Designing a minibinder against a putative flagellar protein from Rhodobacterales

The site on this putative flagellar protein from Rhodobacterales poses a problem of mixed chemistry. Its helices present aromatic and aliphatic side chains right beside acidic and basic ones, so a binder has to cover greasy surface while accommodating charges of both signs. All structures and binding effects described here come from computation and would still have to be confirmed by experiment.

The target sequence, possibly one domain of the protein, is: MNSFAQAQRAYAPTQAPIKTARSTEYEVIARISHRMKRAMQQDDFPALAEALHENNKLWTTLAIDVGNPDNLLPDELRARIVYLADFTRQHSHKVMRKTETAVPLLEINAAILKGLKHEVSGK

The starting design, a 75-residue minibinder, is: MAKEKLSKEELEVINKIFESFGFSEEEKEEFIELYKKTDLSVEFLRALFAQVEENAEIVAEGGKEIMFEIFRLAV

Structure prediction before any mutation:
């Protein structure tokens, strides 16, 4: 069930995979998350700062999209994403000041990826 | 990936949250069961609690709802 790579493979033996809007978001979030994690593991603060900036832009885009009155997502879910974007921005500030680690940011992204994987898996 | 038991450290942080936001016994049971369904670490729990607390204008009812909403998303 958690094997998202199978759902995202470009080719299956009997079917061509269909890329969805959620699968594209999954790839972007995963890439940024891996960059933050690598920078943390290498204790490479300039690389971490760059990844944090990209993560903030991602979450700002997500928050703008759910704030659009034409957005069809339930109001409850929209509010969650807006708050998480604000949390991400504030926590990134603390990481830049070196008073917190990026671990909570990685965990938020992982939770979003889990939800996106579930939606793409289509059960 | 759901947790079977909470660690001593997790229980300590959660109890501080309960005290700070004035959870009822029903709310405590709901939050613990919700948190156990997530993969979120005690470090995340601390970081979230600290930021909800720092935004004091939303502490009372808003703070409880934010805590529940975020953990519901992570399930």
């Amino acid at each position: 069930m958690n094997s998202f790579a199978q759902a995202q493979r470009a080719y299956a033996p009997t079917q061509a995979p269909i890329k969805t809007a959620r699968s594209t978001e999954y790839e972007v979030i995963a890439r940024i998350s891996h960059r933050m994690k690598r920078a943390m593991q290498q204790d490479d603060f300039p690389a971490l700062a760059e990844a944090l900036h990209e993560n903030n832009k991602l979450w700002t885009t997500l928050a703008i999209d759910v704030g659009n009155p034409d957005n069809l997502l339930p109001d409850e879910l929209r509010a969650r994403i807006v708050y998480l974007a604000d949390f991400t921005r504030q926590h990134s500030h603390k990481v830049m000041r070196k008073t917190e680690t990026a671990v909570p940011l990685l965990e938020i992204n992982a939770a979003i990826l889990k939800g996106l994987k579930h939606e793409v898996s289509g059960k | 990936m759901a947790k079977e038991k909470l660690s001593k450290e997790e229980l300590e942080v959660i109890n501080k949250i309960f005290e700070s936001f004035g959870f009822s016994e029903e709310e405590k049971e709901e939050f613990i069961e919700l948190y156990k369904k997530t993969d979120l670490s005690v470090e995340f729990l601390r970081a979230l609690f600290a930021q909800v607390e720092e935004n004091a204008e939303i502490v009372a009812e808003g703070g409880k709802e934010i805590m529940f909403e975020i953990f519901r998303l992570a399930v």

In the starting model, binder helix 3 lays Phe44, Ala47 and Leu48 against a patch formed by the target's Tyr83, Phe87, Pro104 and Ile108. Binder helix 4 reaches the target's Arg80, Tyr83, Leu84 and Ile112, and the loop carrying binder Leu40 and Ser41 meets target Glu107. Every substitution is made in the binder, and each design is built on the best design so far and compared with it.

Engineered into the starting design, Glu53→Met/Val59→Ser is predicted to tighten binding greatly. Neither position, one in helix 3 and one in a loop, has a lasting contact with the target before or after. Elsewhere, binder Ile70 loses its contact with target Tyr83, and binder Leu73 its contact with target Ile112. The contacts do not explain the gain, and neither substitution can be credited alone. Both are carried forward.

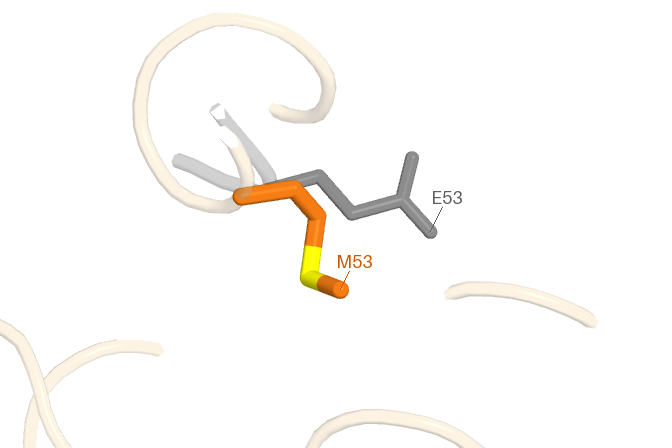
Close-up of Glu53→Met, with the old side chain gray and the new one orange; target residues, blue in these close-ups, are too distant to be drawn here. Only one of the repeated predictions is pictured each time, with dashes for its possible hydrogen bonds; the text counts only contacts that most of the models share.

There is reason to expect that Ile14→Leu makes binding neither stronger nor weaker. This helix 1 position stays out of steady contact with the target with either residue. An exchange of hydrophobic isomers away from the interface probably changes little that the target can sense. Ile14 stays.

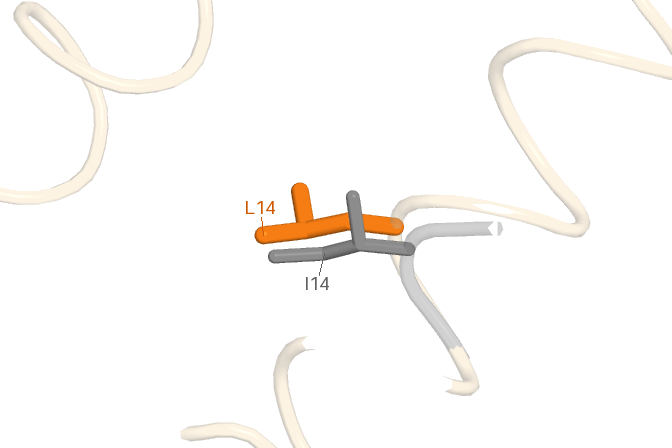
Close-up of Ile14→Leu, with no target residue near enough to be drawn.

Incorporating Gln51→His is predicted to boost affinity. In helix 3, the glutamine rests against the target's Phe87 and Gln90. Histidine keeps those contacts, extends to target Tyr83 and Asp86, and forms hydrogen bonds to Asp86 and Gln90. Its ring seems well suited to this border between aromatic and polar surface, offering a flat face for packing and nitrogens for hydrogen bonding. His51 joins the best design so far.

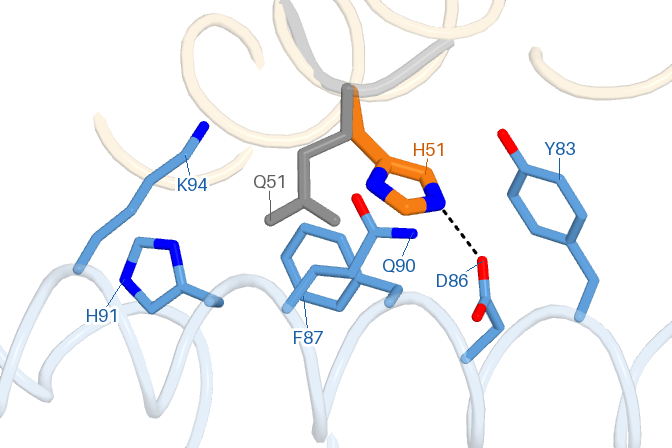
Close-up of Gln51→His among target Tyr83, Asp86, Phe87, Gln90, His91 and Lys94.

In the Val52→Ile/Glu69→Asp mutant, modelled binding is preserved. Val52 in helix 3 only grazes target Tyr83, and isoleucine there holds no steady contact. In helix 4, position 69 trades side-on packing against target Arg80 for a backbone hydrogen bond to it, while binder Leu73 comes to rest on that arginine. These small shifts may balance out, and neither substitution is kept.

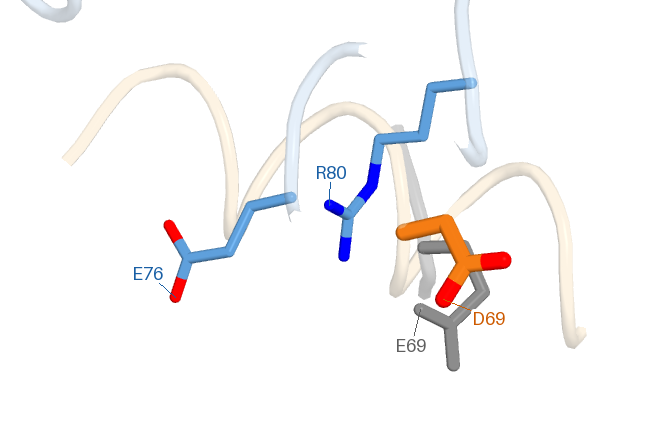
Close-up of Glu69→Asp near target Glu76 and Arg80.

For His51→Asp/Glu54→Asp, the predicted binding outlook is negative. Asp51 still touches target Phe87 and makes a hydrogen bond to Tyr83, but it gives up the histidine's bonds to Asp86 and Gln90 and puts a negative charge close to Asp86. Farther along helix 3, Asp54 retains the salt bridge to target Lys94, and binder Leu48 settles more firmly on target Tyr83 and Phe87. Repulsion and lost bonding at position 51 are the likeliest causes, although the pair is not separated. The design is set aside.

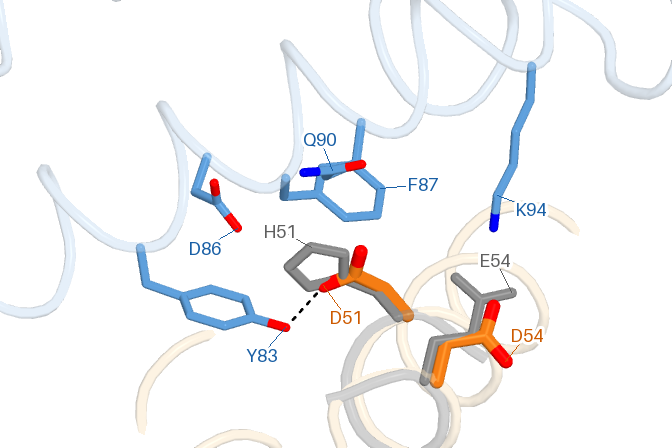
Close-up of His51→Asp/Glu54→Asp with target Tyr83, Asp86, Phe87, Gln90 and Lys94.

Introduced together, His51→Leu/Glu65→Ser/Leu73→Tyr are predicted to loosen binding severely. The model no longer places the binder reliably, so only the old contacts can be read. Leucine cannot supply the hydrogen bonds of His51. In helix 4, Glu65 has no regular target partner, and Leu73 lightly brushes target Leu77, Leu84 and Ile112, where a tyrosine might be too bulky. The blame cannot be divided, and all three are dropped.

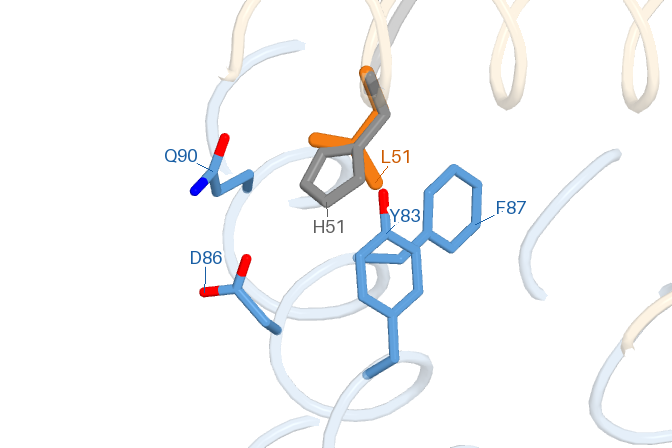
Close-up of His51→Leu, with the variant laid onto the earlier design's pose, beside target Tyr83, Asp86, Phe87 and Gln90.

Leu48→Tyr/Glu54→Tyr/Glu69→Asn can be expected to make binding much weaker. Tyr48 leans on target Tyr83 and Phe87 more fully than the leucine does, but binder Phe44 loses its contact with Phe87. Tyr54 abandons the salt bridge to target Lys94 and finds no replacement. Asn69 stays against target Arg80 and makes a hydrogen bond to it, though it lacks the complementary charge. The added aromatic contact may come at the expense of more valuable interactions, and nothing is carried forward.

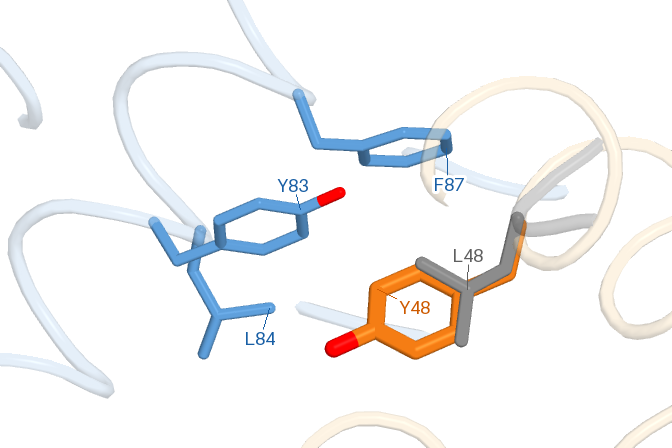
Close-up of Leu48→Tyr with target Tyr83, Leu84 and Phe87.

Incorporating Glu43→Tyr/Glu69→Asp is expected to raise affinity. Early in helix 3, Glu43 makes a hydrogen bond to target Thr101 and touches Val103 and Pro104, but it also lies near the like charge of target Glu100. Tyrosine keeps only the Val103 contact and removes that charge. Asp69 lies against target Arg80 and adds a salt bridge and a backbone hydrogen bond. Better charge matching at either end could explain the gain. Asp69 showed neither this salt bridge nor a benefit when paired with Ile52, so its value may depend on context. Both substitutions are kept.

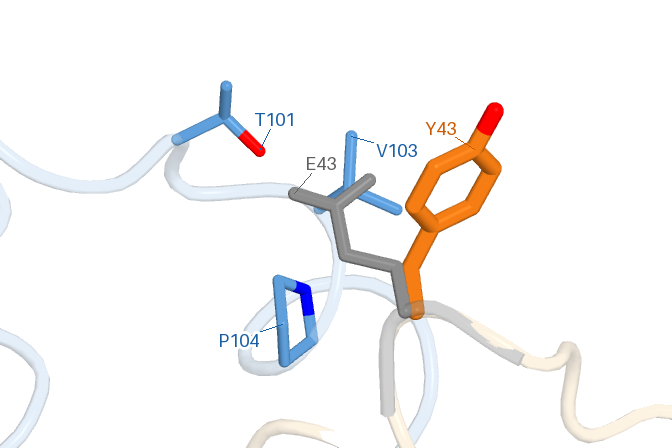
Close-up of Glu43→Tyr with target Thr101, Val103 and Pro104.

In the Phe44→Leu/Leu48→Val/Val75→Ile mutant, computed binding is diminished. Phe44 spans the target's Phe87, Pro104 and Ile108. Leucine keeps the latter two and touches Glu107, but no longer reaches Phe87. Val48 sits against Phe87, which Leu48 only skims, and the binder's terminal residue shifts a faint contact from target Lys114 to His118. Losing the ring at position 44 is a plausible cause, though it is not isolated here. The best design so far is unchanged.

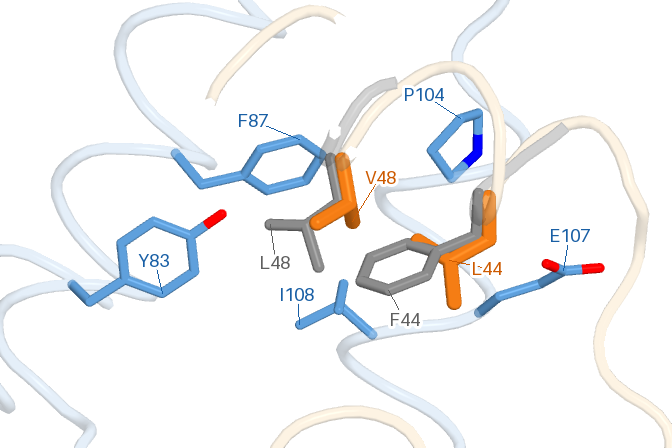
Close-up of Phe44→Leu/Leu48→Val with target Tyr83, Phe87, Pro104, Glu107 and Ile108.

The predicted binding outlook for Leu40→Val/Phe44→Ile is strongly negative. No dependable arrangement of the complex emerges. Both substitutions bring in smaller, β-branched side chains, which may fall short of target Glu107 from position 40 and fail to span the hydrophobic patch from position 44. Neither is adopted.

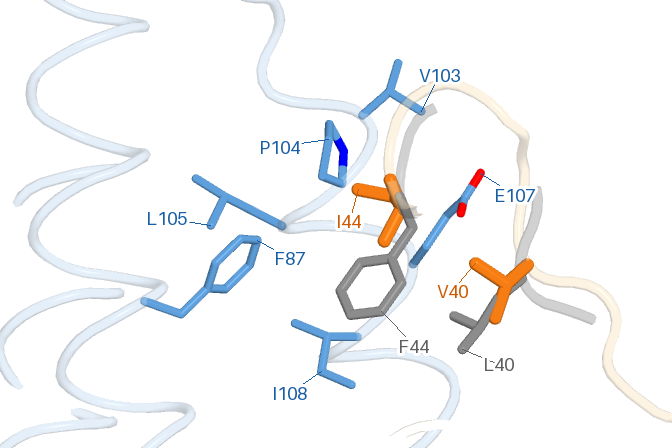
Close-up of Phe44→Ile/Leu40→Val, with the variant laid onto the earlier design's pose, near target Phe87, Pro104, Glu107 and Ile108.

Engineered into the best design so far, Arg72→Lys is predicted to preserve binding. The helix 4 arginine makes only glancing contact with target Arg80, and lysine keeps the same charge without any persistent contact. The position appears peripheral, and Arg72 stays.

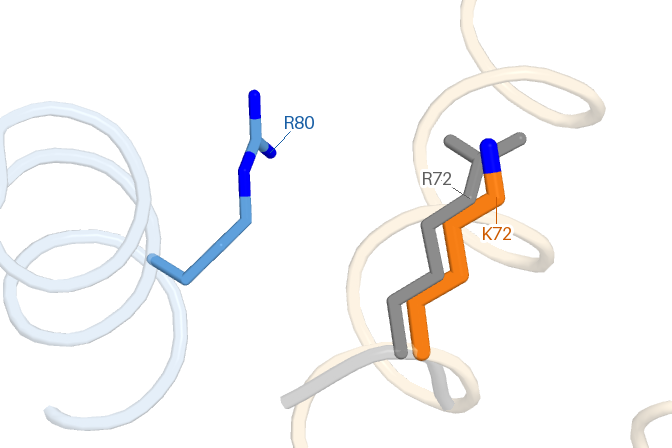
Close-up of Arg72→Lys beside target Arg80.

There is reason to expect that Phe44→Tyr makes binding far weaker. With just a hydroxyl added, the binder no longer has a well-defined position on the target. Phenylalanine sits among target Phe87, Pro104 and Ile108, whose side chains offer a hydroxyl no hydrogen-bonding partner. Taken with the leucine and isoleucine designs, this suggests a pocket that needs the reach of a ring but cannot accept a longer, polar tip. Phe44 stays.

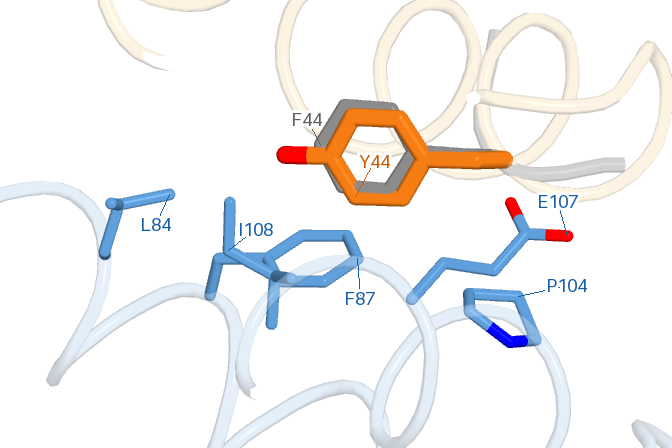
Close-up of Phe44→Tyr with target Leu84, Phe87, Pro104, Glu107 and Ile108.

Incorporating Glu54→Asp/Leu73→Glu is predicted to reduce affinity sharply. Asp54 maintains the salt bridge to target Lys94, while Glu73 keeps the leucine's contact with target Arg80 and adds a salt bridge, so the contacts alone do not explain the loss. A carboxylate may be costly so near the target's Leu77, Leu84 and Ile112. The shorter Asp54 could also contribute, since both designs containing it lose ground. The pair is discarded.

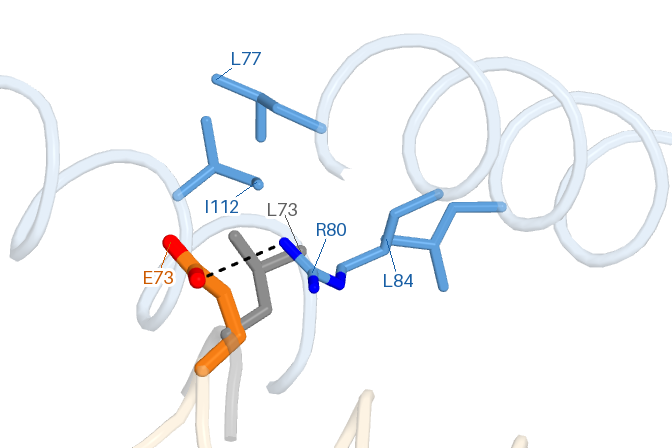
Close-up of Leu73→Glu with target Leu77, Arg80, Leu84 and Ile112.

In the Phe44→Tyr/Arg72→Ala mutant, predicted binding is greatly diminished. The model cannot settle on a placement for the binder. Tyr44 does this on its own, so little can be learned about removing Arg72 and its slight touch on target Arg80, except that it brings no rescue. Neither substitution is retained.

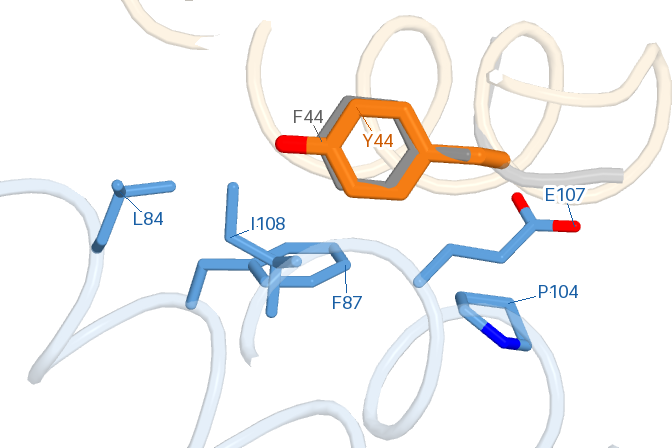
Close-up of Phe44→Tyr among target Leu84, Phe87, Pro104, Glu107 and Ile108.

For Gly22→Glu/Lys37→Ser/Gly62→Glu, the computed binding outlook is positive. These positions lie in a loop, helix 2 and helix 4, and none engages the target steadily before or after, which leaves the gain unexplained by contacts. Replacing glycines may stiffen the binder, and its net charge becomes more negative, but either explanation is conjecture. All three are carried forward.

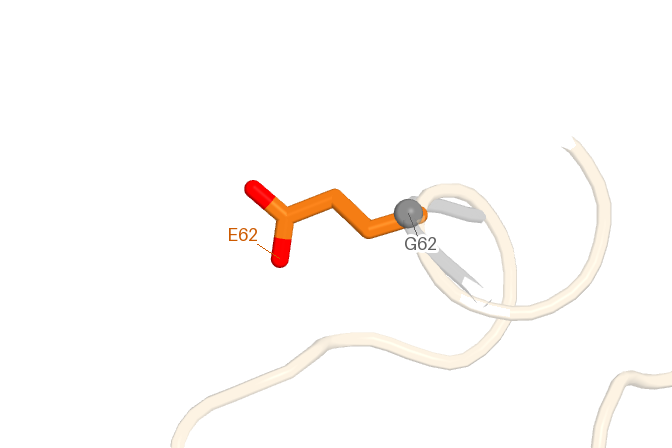
Close-up of Gly62→Glu, with no target residue near enough to be drawn.

Built into the best design so far, Leu48→Phe/His51→Arg/Ile70→Phe is predicted to loosen binding markedly. Phe48 presses on target Phe87, where leucine only brushes Tyr83 and Phe87. Arg51 forms a salt bridge to target Asp86 and still touches Phe87 and Gln90, but loses the histidine's contact with Tyr83. In helix 4, Phe70 keeps target Leu84 and loses Arg80. Three larger side chains may disturb the fit more than a salt bridge can repay. The design is set aside.

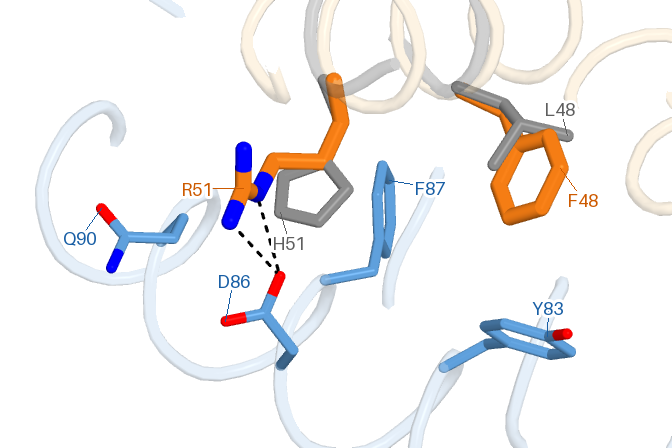
Close-up of His51→Arg/Leu48→Phe with target Tyr83, Asp86, Phe87 and Gln90.

Ser41→Asp/Phe44→Tyr can be expected to make binding much weaker. The modelled complex is too uncertain to yield new contacts. Ser41 makes hydrogen bonds to target Glu107 through both backbone and side chain, and aspartate would bring a like charge to that spot. Tyr44 is enough to account for the result, however, so the cost of Asp41 is unknown. Both are dropped.

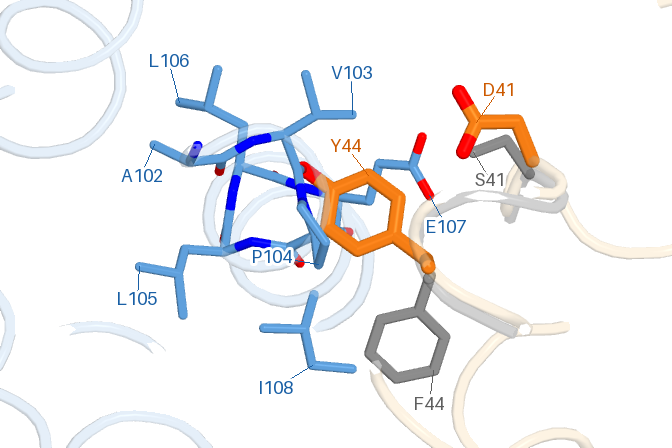
Close-up of Phe44→Tyr/Ser41→Asp, with the variant laid onto the earlier design's pose, near target Val103, Pro104, Glu107 and Ile108.

The best design overall carries Gly22→Glu/Lys37→Ser/Glu43→Tyr/Gln51→His/Glu53→Met/Val59→Ser/Gly62→Glu/Glu69→Asp. It is predicted to bind far better than the starting design, and its interface is modelled with confidence.

Its sequence is: MAKEKLSKEELEVINKIFESFEFSEEEKEEFIELYKSTDLSVYFLRALFAHVMENAEISAEEGKEIMFDIFRLAV

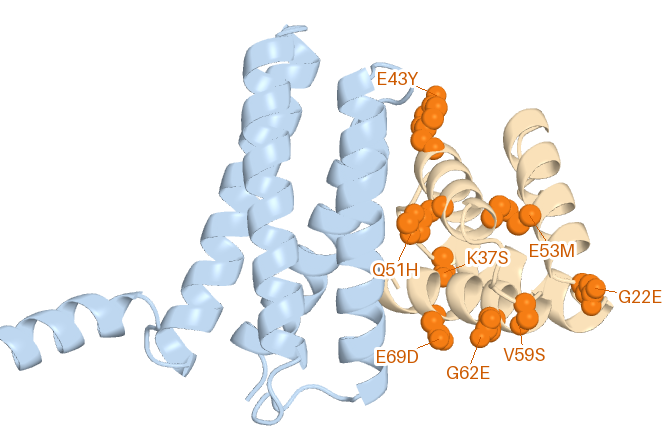
The whole final complex, with the target pale blue, the binder pale orange and the side chains that differ from the start shown as orange spheres.

Against this target, the predictions favor a hydrophobic center bordered by matched polar groups. At the center they favor phenylalanine at binder position 44, against target Phe87, Pro104 and Ile108, with the small Ala47 alongside. At position 51 they favor histidine, which combines packing on target Tyr83 and Phe87 with a hydrogen bond to Asp86. Around these, the favored design pairs Glu54 with target Lys94 and Asp69 with target Arg80, sets an uncharged Tyr43 on target Val103, and holds target Glu107 with Leu40 and Ser41. Binder Ile66 and Ile70 provide aliphatic cover for target Tyr83 and Leu84.

The predictions weigh most clearly against tyrosine at position 44. Less certainly, because these substitutions come in combinations, they disfavor aliphatic residues at 44, replacing His51, acids close to target Asp86 or Glu100, shortening or removing the acid at 54, aromatic bulk at 48, 70 or 73, and an acid at 73. An extra salt bridge is no guarantee of better predicted binding, and positions away from the interface deserve attention even when no contact explains their effect.